# Fitting a nanobody to an NADH dehydrogenase subunit

The target is NADH dehydrogenase [ubiquinone] 1 alpha subcomplex subunit 2, from Ecdysozoa.

Target sequence: MATVKFGKHLKELRILLCQTSKSSQGVRDFIEQQYVPLKKNNPRFPVLIRECSSIEPKLYARYEYGVERCMPLSNLKSEEILGRVQELASQK

Starting nanobody, numbered sequentially: ELQLVESGGGLVQAGGSLTVSCAASGRTFSIYLMAWSRQAPGKERELVAGILPGGLTFYADTVKGRFTISRDNAKNTLYLQMNSLKPEDTAMYYCAAERALGPDSFKSKRYWGQGTQVTVSG

This is the structural model for those sequences.
């Protein structure tokens, strides 16, 4: 699995998912497979997971100066979600 | 505020089993991501296992297959069943709880217990 390191401008990452929906299955798989490695490589960085019923899964990133980005995660596989996390983590 | 109290630590022989518990009080337990972390002498605190409100679990590679995290929302209690214990598992074990504040907030509040010592002798 690829190693993810967060850039210095990223302040927070938030992953939203539904506990049961099919559209969030990839996010659930990603958490099972990738959350611990993600935290190990970024031990002091806040990566927040929020589970809500009846939502479509999303990835939120907050950067310096209040800049925020959001990417949908519906129906993506775990590896595709890792790619989205890597993309947001490397932005400047 | 949410209060967390760990218990069940102790001395155990390598290869043995032990269950540690974390009792939560003060707020509704069921809405929190709950986790166990551990800190060995001279090392940084590391995440061991976690469980989401909906029951999804995740584990550090070093404990996968040997440890099982579970929660009992009716009793506001978090558990860690530790099997096939190794001397390397010796650490202070901390219970943690986390919830984002507000529906779409990036703010979160994390609560920690005082820890329970687990010592595994060979």
């Amino acid at each position: 699995m690829a190693t993810v390191k967060f850039g210095k401008h990223l302040k927070e990452l938030r992953i939203l998912l539904c506990q049961t929906s099919k559209s969030s299955q990839g996010v659930r798989d990603f958490i099972e497979q990738q959350y611990v490695p993600l935290k190990k490589n970024n031990p002091r960085f806040p990566v927040l997971i929020r589970e809500c019923s009846s939502i479509e899964p999303k990835l939120y990133a907050r950067y310096e100066y209040g800049v925020e980005r959001c990417m949908p995660l519906s129906n993506l596989k775990s590896e595709e979600i890792l790619g989205r996390v890597q993309e947001l983590a490397s932005q400047k | 505020e949410l209060q967390l109290v760990e218990s069940g630590g102790g001395l155990v022989q390598a290869g043995g089993s032990l269950t540690v518990s974390c009792a939560a009080s003060g707020r509704t337990f069921s809405i929190y991501l709950m986790a166990w972390s551990r800190q060995a002498p001279g090392k940084e605190r590391e995440l061991v296992a976690g469980i989401l409100p909906g029951g999804l679990t995740f584990y550090a590679d070093t404990v996968k297959g040997r440890f099982t995290i579970s929660r009992d929302n009716a009793k506001n209690t978090l558990y860690l069943q530790m099997n096939s214990l190794k001397p390397e598992d010796t650490a202070m074990y901390y219970c943690a709880a986390e919830r984002a504040l507000g529906p779409d907030s990036f703010k979160s509040k994390r609560y920690w217990g005082q820890g329970t010592q687990v010592t595994v002798s060979g």

All structures and binding outcomes here are predictions from a modelled interface, not measurements.

## The CDR2 and CDR3 loops

Q: The binder's Gly54, in CDR2, and Ala100, in CDR3, make backbone hydrogen bonds to target Glu51 and Arg50, respectively. What does Gly54Ser + Ala100Val do?

A: The modelled interaction gets much weaker, and no reliable pose emerges. Added bulk may disturb the loops, but neither mutation can be singled out.

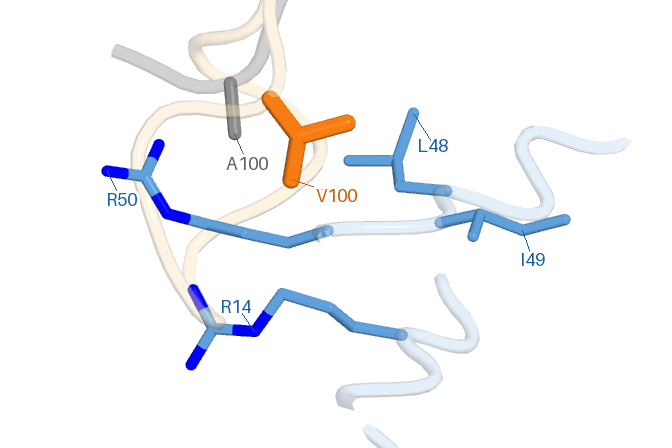
Ala100Val on the parent's pose, with the old side chain gray, the new one orange and target Arg14, Leu48, Ile49 and Arg50 blue. Here and below, any dashes link polar atoms that lie close in one sampled model; a bond that most other predictions lack is treated as absent in the text.

Q: Lys107 in CDR3 only grazes target Glu12 and Leu48. What follows from reversing its charge with Lys107Glu?

A: Predicted affinity falls sharply, and the binder's placement becomes uncertain. Repulsion from target Glu12 may contribute in this particular sequence.

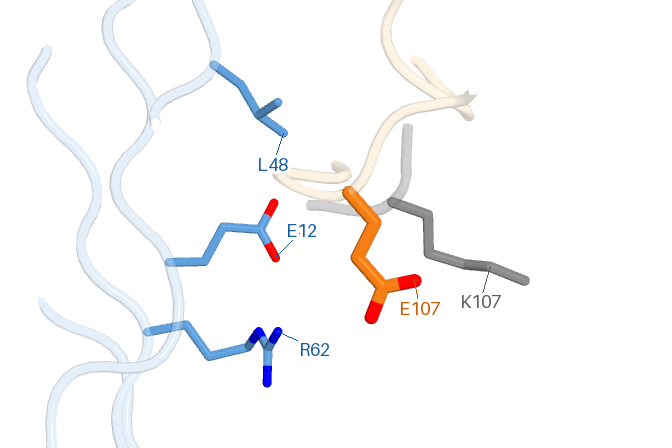
Lys107Glu on the parent's pose, near target Glu12, Leu48 and Arg62.

Q: Leu101 in CDR3 has no lasting contact with the target. Does Leu101Ser matter?

A: The variant is predicted to bind far more weakly, with no dependable pose. The contacts do not explain why.

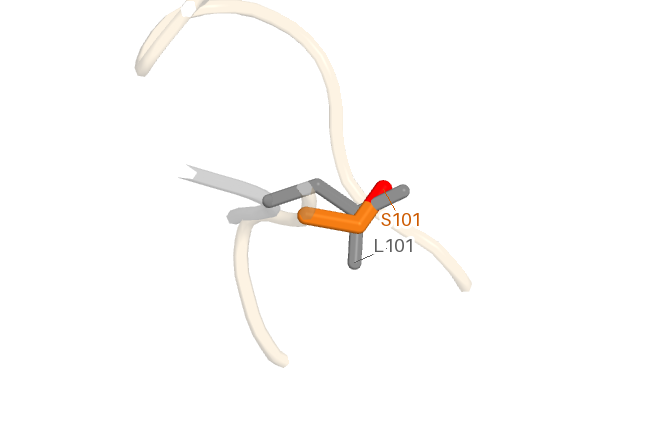
Leu101Ser on the parent's pose, with no target residue close enough to draw.

Q: The binder's Gly54 and Asp104 make backbone hydrogen bonds to target Glu51 and Arg14, while its Tyr59 brushes target Val36. How does Gly54His + Tyr59Ile + Asp104Ala fare?

A: The modelled interface deteriorates severely. Without a trustworthy pose, the cause remains unresolved.

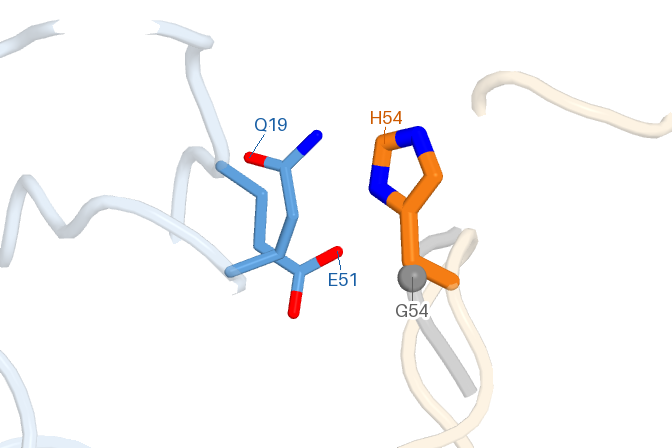
Gly54His beside target Gln19 and Glu51.

Q: In CDR3, Arg99 sits near the similarly charged target Arg50, which the binder's Gly102 just reaches. What about Arg99Val + Gly102Ser?

A: Predicted binding is about the same, so the starting design remains the parent sequence. Both new residues graze target Arg50, Ser102 also brushes target Arg14, and the binder's Phe106 meets target Leu13. Removing the like charge is apparently insufficient here.

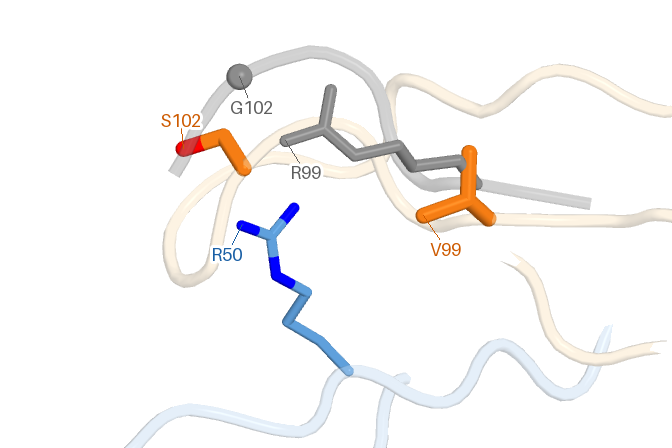
Arg99Val + Gly102Ser near target Arg50.

Q: The binder's Gly54 bonds to target Glu51, its Arg99 lies near target Arg50, and its Lys107 skims target Glu12 and Leu48. What does Gly54Ser + Arg99Asp + Lys107Glu bring?

A: This variant is predicted to bind more tightly and becomes the parent sequence. Ser54 keeps the backbone bond, adds a hydrogen bond to target Glu51 and rests against target Gln19. Asp99 has no steady partner, Glu107 grazes target Glu12, and the binder's Phe106 leaves target Tyr60 and Ala61.

The new hydroxyl and reduced repulsion near target Arg50 may both help. Gly54Ser and Lys107Glu each appear in weaker variants above, so the combination seems to matter.

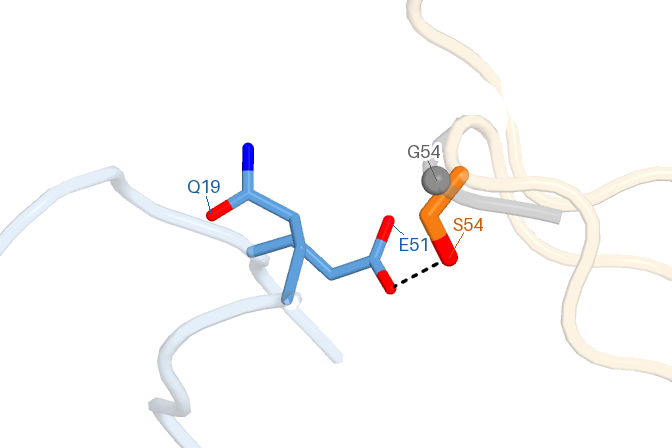
Gly54Ser beside target Gln19 and Glu51.

## The target's helix and neighbouring strands

Q: In CDR2, Leu56 lies against target Arg28 and Ile31, Phe58 covers target Ile31, Glu32, Tyr35 and Val36, and Tyr59 skims that same valine. How does this helix receive Leu56Phe + Phe58Trp + Tyr59Arg?

A: The mutations are expected to reduce affinity greatly, and no convincing pose remains. The larger rings may crowd the helix.

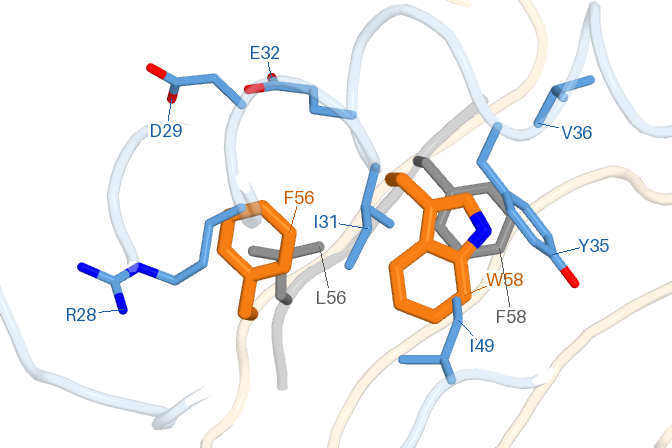
Leu56Phe + Phe58Trp among target residues including Arg28, Ile31, Glu32 and Tyr35.

Q: The binder's Leu52 contacts target Ile31, Ile49 and Glu51. Its Ala100 skims target Leu48, Ile49 and Arg50, and its Glu107 grazes target Glu12. What happens with Leu52Val + Ala100Glu + Glu107Tyr?

A: The modelled interaction gets weaker. Glu100 settles against target Ile49, but Val52 loses target Ile31 and Tyr107 finds no steady partner. Valine may be too short to bridge strand and helix, though its effect is not isolated.

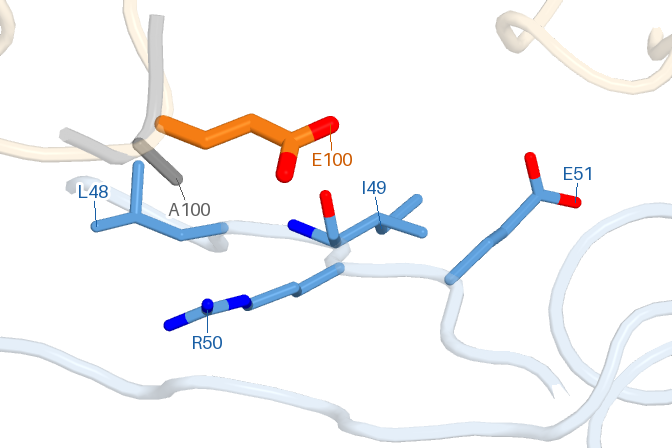
Ala100Glu beside target Leu48, Ile49, Arg50 and Glu51.

Q: Arg110 in CDR3 lies near another positive charge, target Lys39. What is the effect of Arg110Thr?

A: Expected affinity hardly changes, and the parent sequence stays. Thr110 makes no lasting contact, and the removed repulsion seems to cost little.

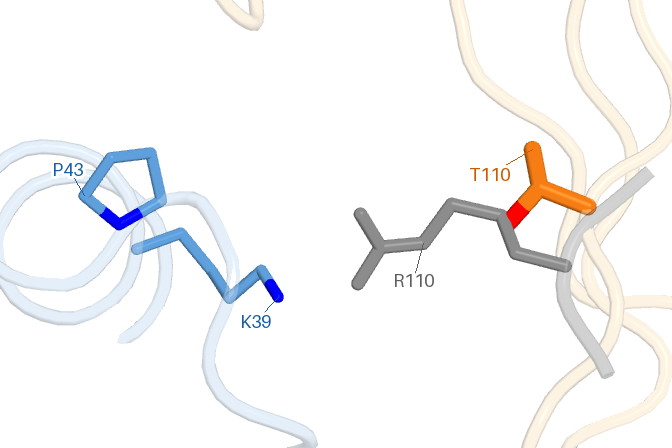
Arg110Thr near target Lys39 and Pro43.

Q: Thr57 in CDR2 lightly touches target Glu32. What does Thr57Met change?

A: The modelled interface holds about level, and the mutation is not kept. Methionine also only brushes target Glu32, so its extra length apparently goes unused.

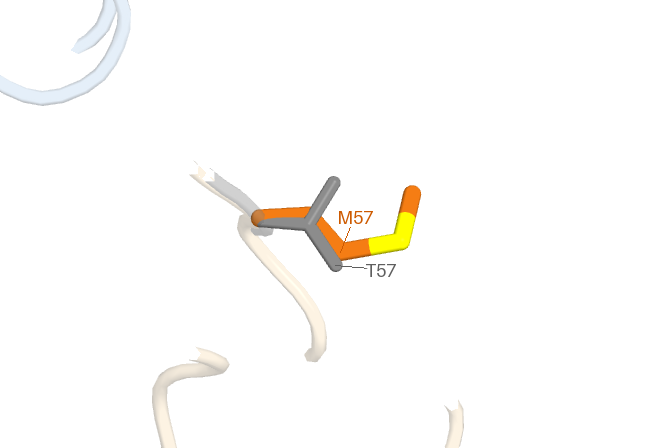
Thr57Met, with no target residue close enough to draw.

Q: The binder's Leu56 leans on target Arg28 and Ile31, and its Phe106 on target Arg62. How does Leu56Asp + Phe106Gln turn out?

A: Binding is predicted to be much weaker, with no reliable placement. Polar side chains probably substitute poorly for hydrophobic packing at one or both sites.

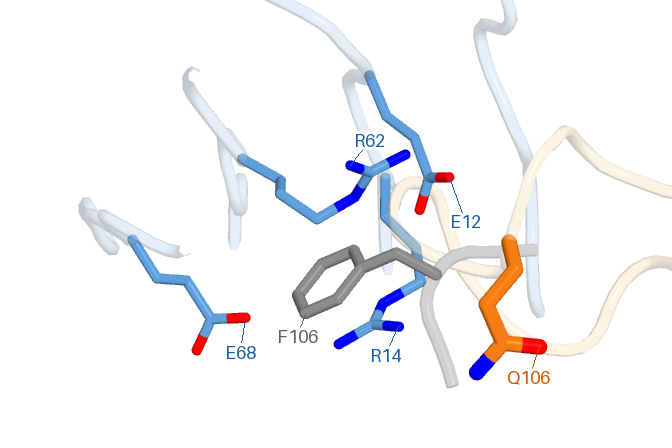
Phe106Gln on the parent's pose, near target Glu12, Arg14, Arg62 and Glu68.

## Around target Glu51

Q: The binder's Ser54 engages target Gln19 and Glu51, its Thr57 grazes target Glu32, and its Ala100 skims target Leu48 to Arg50. What comes of Ser54Gly + Thr57Lys + Ala100Glu?

A: The modelled interface deteriorates. Glu100 bonds to the backbone of target Glu51 and Lys57 still grazes target Glu32, but Gly54 retains only its backbone bond, and the binder's Phe58 loses target Glu32. Losing serine's contacts may outweigh the new bond.

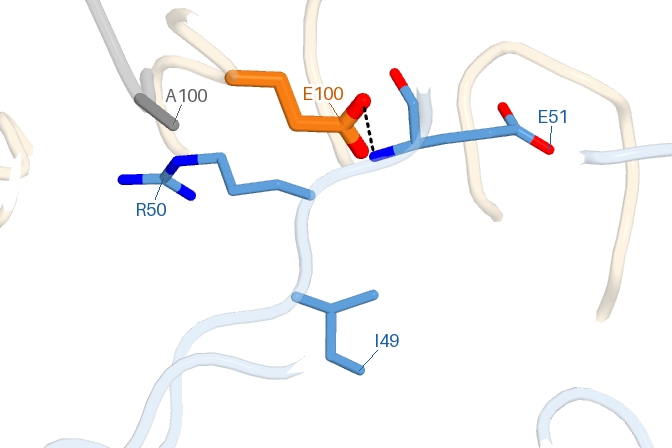
Ala100Glu near target Ile49, Arg50 and Glu51, with the parent laid onto the new pose.

Q: In CDR2, Pro53 brushes target Glu51, Ser54 bonds to it, and Tyr59 skims target Val36. What does Pro53His + Ser54His + Tyr59Trp do?

A: It is expected to reduce affinity. His53 gains a backbone bond to target Glu51, His54 keeps serine's partners, Trp59 grazes target Glu32 and Val36, and the binder's Ser105 gains a backbone bond to target Arg50. The pose shifts, however, perhaps accommodating the bulk at the expense of overall fit.

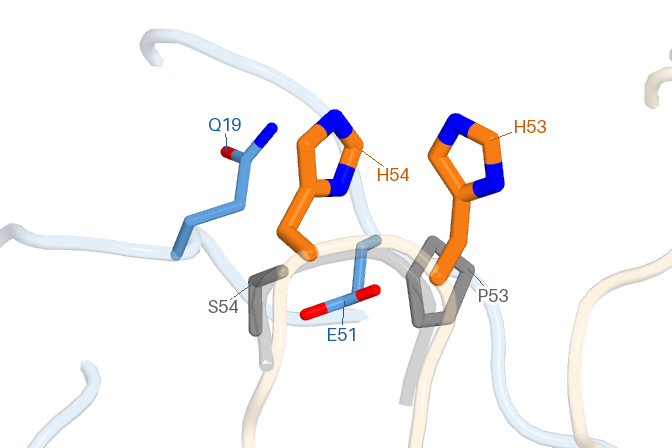
Pro53His + Ser54His beside target Gln19 and Glu51.

Q: The binder's Ser54 bonds to target Glu51, while its Phe58 lies along the target helix. What about Ser54Asp + Phe58Trp?

A: The modelled interaction gets far weaker, leaving the pose uncertain. Aspartate may repel target Glu51, tryptophan may crowd the helix, or both.

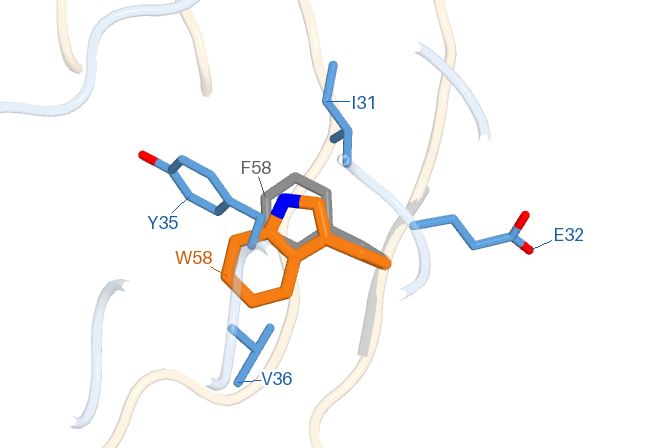
Phe58Trp on the parent's pose, near target Ile31, Glu32, Tyr35 and Val36.

Q: The binder's Leu52 meets target Ile31, Ile49 and Glu51, its Leu56 meets target Arg28 and Ile31, and its Phe106 meets target Arg62. How does Leu52Asn + Leu56Val + Phe106Gly fare?

A: Predicted affinity drops steeply, and no credible pose is found. The combined loss of hydrophobic surface is a likely cause.

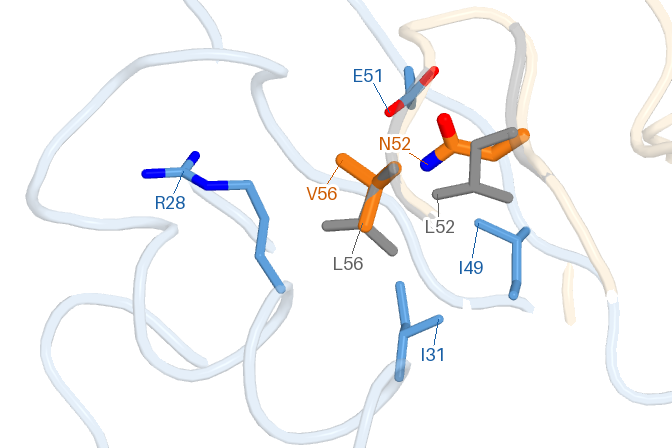
Leu52Asn + Leu56Val on the parent's pose, near target Arg28, Ile31, Ile49 and Glu51.

Q: Leu101 in CDR3 still has no steady target contact. What does Leu101Ser do in the current parent sequence?

A: The modelled interface improves, and this variant becomes the parent sequence. Ser101 only grazes target Arg50 and Glu51, but its neighbours engage. Asp99 makes a backbone bond to target Arg50, Ala100 bonds backbone to backbone with target Glu51, and Pro103 rests on target Cys52.

Serine may let the loop settle along the strand. Its opposite effect in the starting design suggests that it depends on the mutations adopted since.

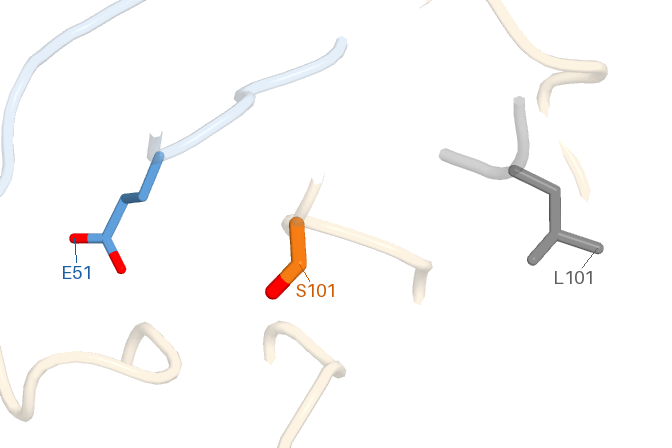
Leu101Ser near target Glu51, with the parent laid onto the new pose.

Q: The binder's Ser54 touches target Gln19 and bonds to target Glu51 through backbone and side chain. What follows from Ser54Asn?

A: The variant is predicted to bind much more weakly. Asn54 keeps both partners but loses the backbone bond, and the binder's Leu52 leaves target Glu51. The binder's Leu33, Pro53 and Pro103 gain contacts with target Ile49, Glu51 and Leu16, respectively, yet these apparently cannot replace serine's compact fit.

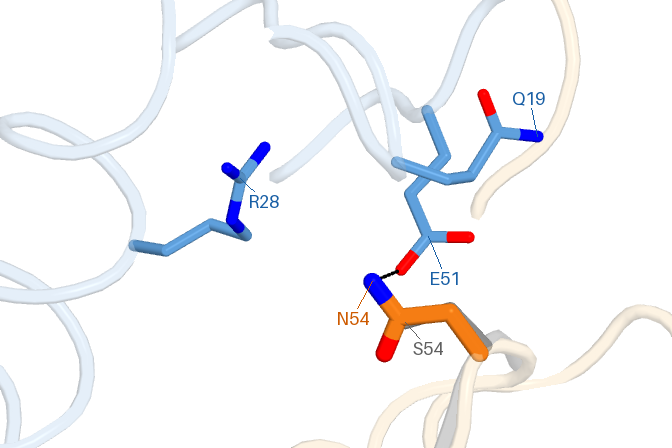
Ser54Asn among target Gln19, Arg28 and Glu51.

## Packing against helix and sheet

Q: Leu56 in CDR2 now contacts target Arg28, Ile31 and Glu32. What does Leu56Val do alone?

A: The modelled interaction gets weaker. Val56 keeps target Arg28 and Glu32 but loses Ile31, suggesting that leucine's reach to this hydrophobic partner matters.

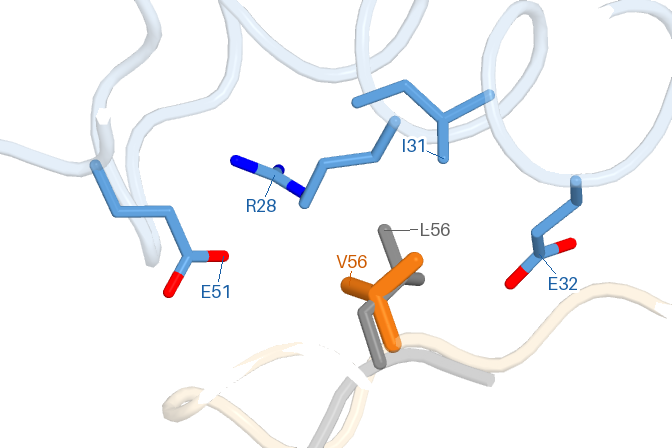
Leu56Val near target Arg28, Ile31, Glu32 and Glu51.

Q: In CDR3, Ala100 pairs with the backbone of target Glu51, while Phe106 now only skims target Arg50. What results from Ala100Val + Phe106Trp?

A: The pair is expected to enhance affinity and is kept. Val100 retains the backbone bond and adds packing against target Ile49. Trp106 spreads across target Glu12, Leu13, Arg14, Tyr60, Ala61, Arg62 and Glu68, hydrogen bonding to the last. The binder's Gly102 and Pro103 gain backbone bonds to target Arg50 and Arg14, respectively.

Tryptophan's broad ring and hydrogen bond donor plausibly suit this sheet, although valine may share the credit.

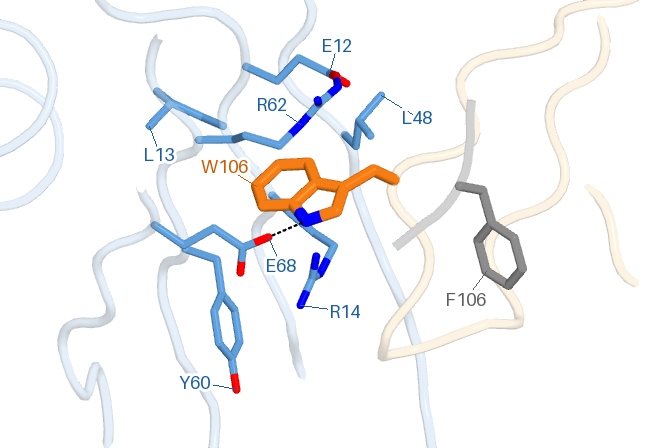
Phe106Trp among target residues including Glu12, Arg14, Tyr60, Arg62 and Glu68.

## The whole interface

The best design carries Gly54Ser + Arg99Asp + Ala100Val + Leu101Ser + Phe106Trp + Lys107Glu. Its interface is modelled with confidence, and it is predicted to bind far more tightly than the start.

Final sequence: ELQLVESGGGLVQAGGSLTVSCAASGRTFSIYLMAWSRQAPGKERELVAGILPSGLTFYADTVKGRFTISRDNAKNTLYLQMNSLKPEDTAMYYCAAEDVSGPDSWESKRYWGQGTQVTVSG

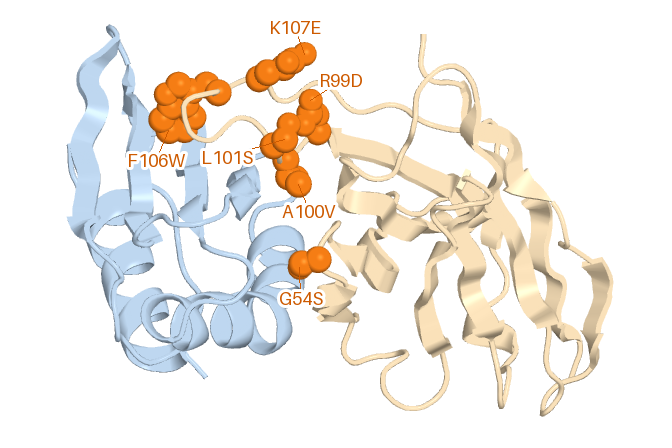
The final complex, with the target pale blue, the binder pale orange and side chains that differ from the start as orange spheres.

Against the target helix, the predictions favor the binder's hydrophobic Leu56 and Phe58, alongside the untested framework Leu47. Near target Glu51, they favor keeping Leu52 and placing a small hydrogen bond donor, serine, at binder position 54. In CDR3, they favor Val100 and Ser101 within a loop whose backbone bonds to target Arg14, Arg50 and Glu51, with Trp106 covering the sheet. The binder's Asp99 and Glu107 are supported only as part of a combination.

The predictions argue against shortening the binder's Leu56 or putting asparagine at position 54. Combined mutations also caution against bulkier CDR2 residues and against making hydrophobic contacts polar, while the changes tried singly at binder positions 57 and 110 offer little. Context matters, since a mutation disfavored in one parent sequence can be favored in another.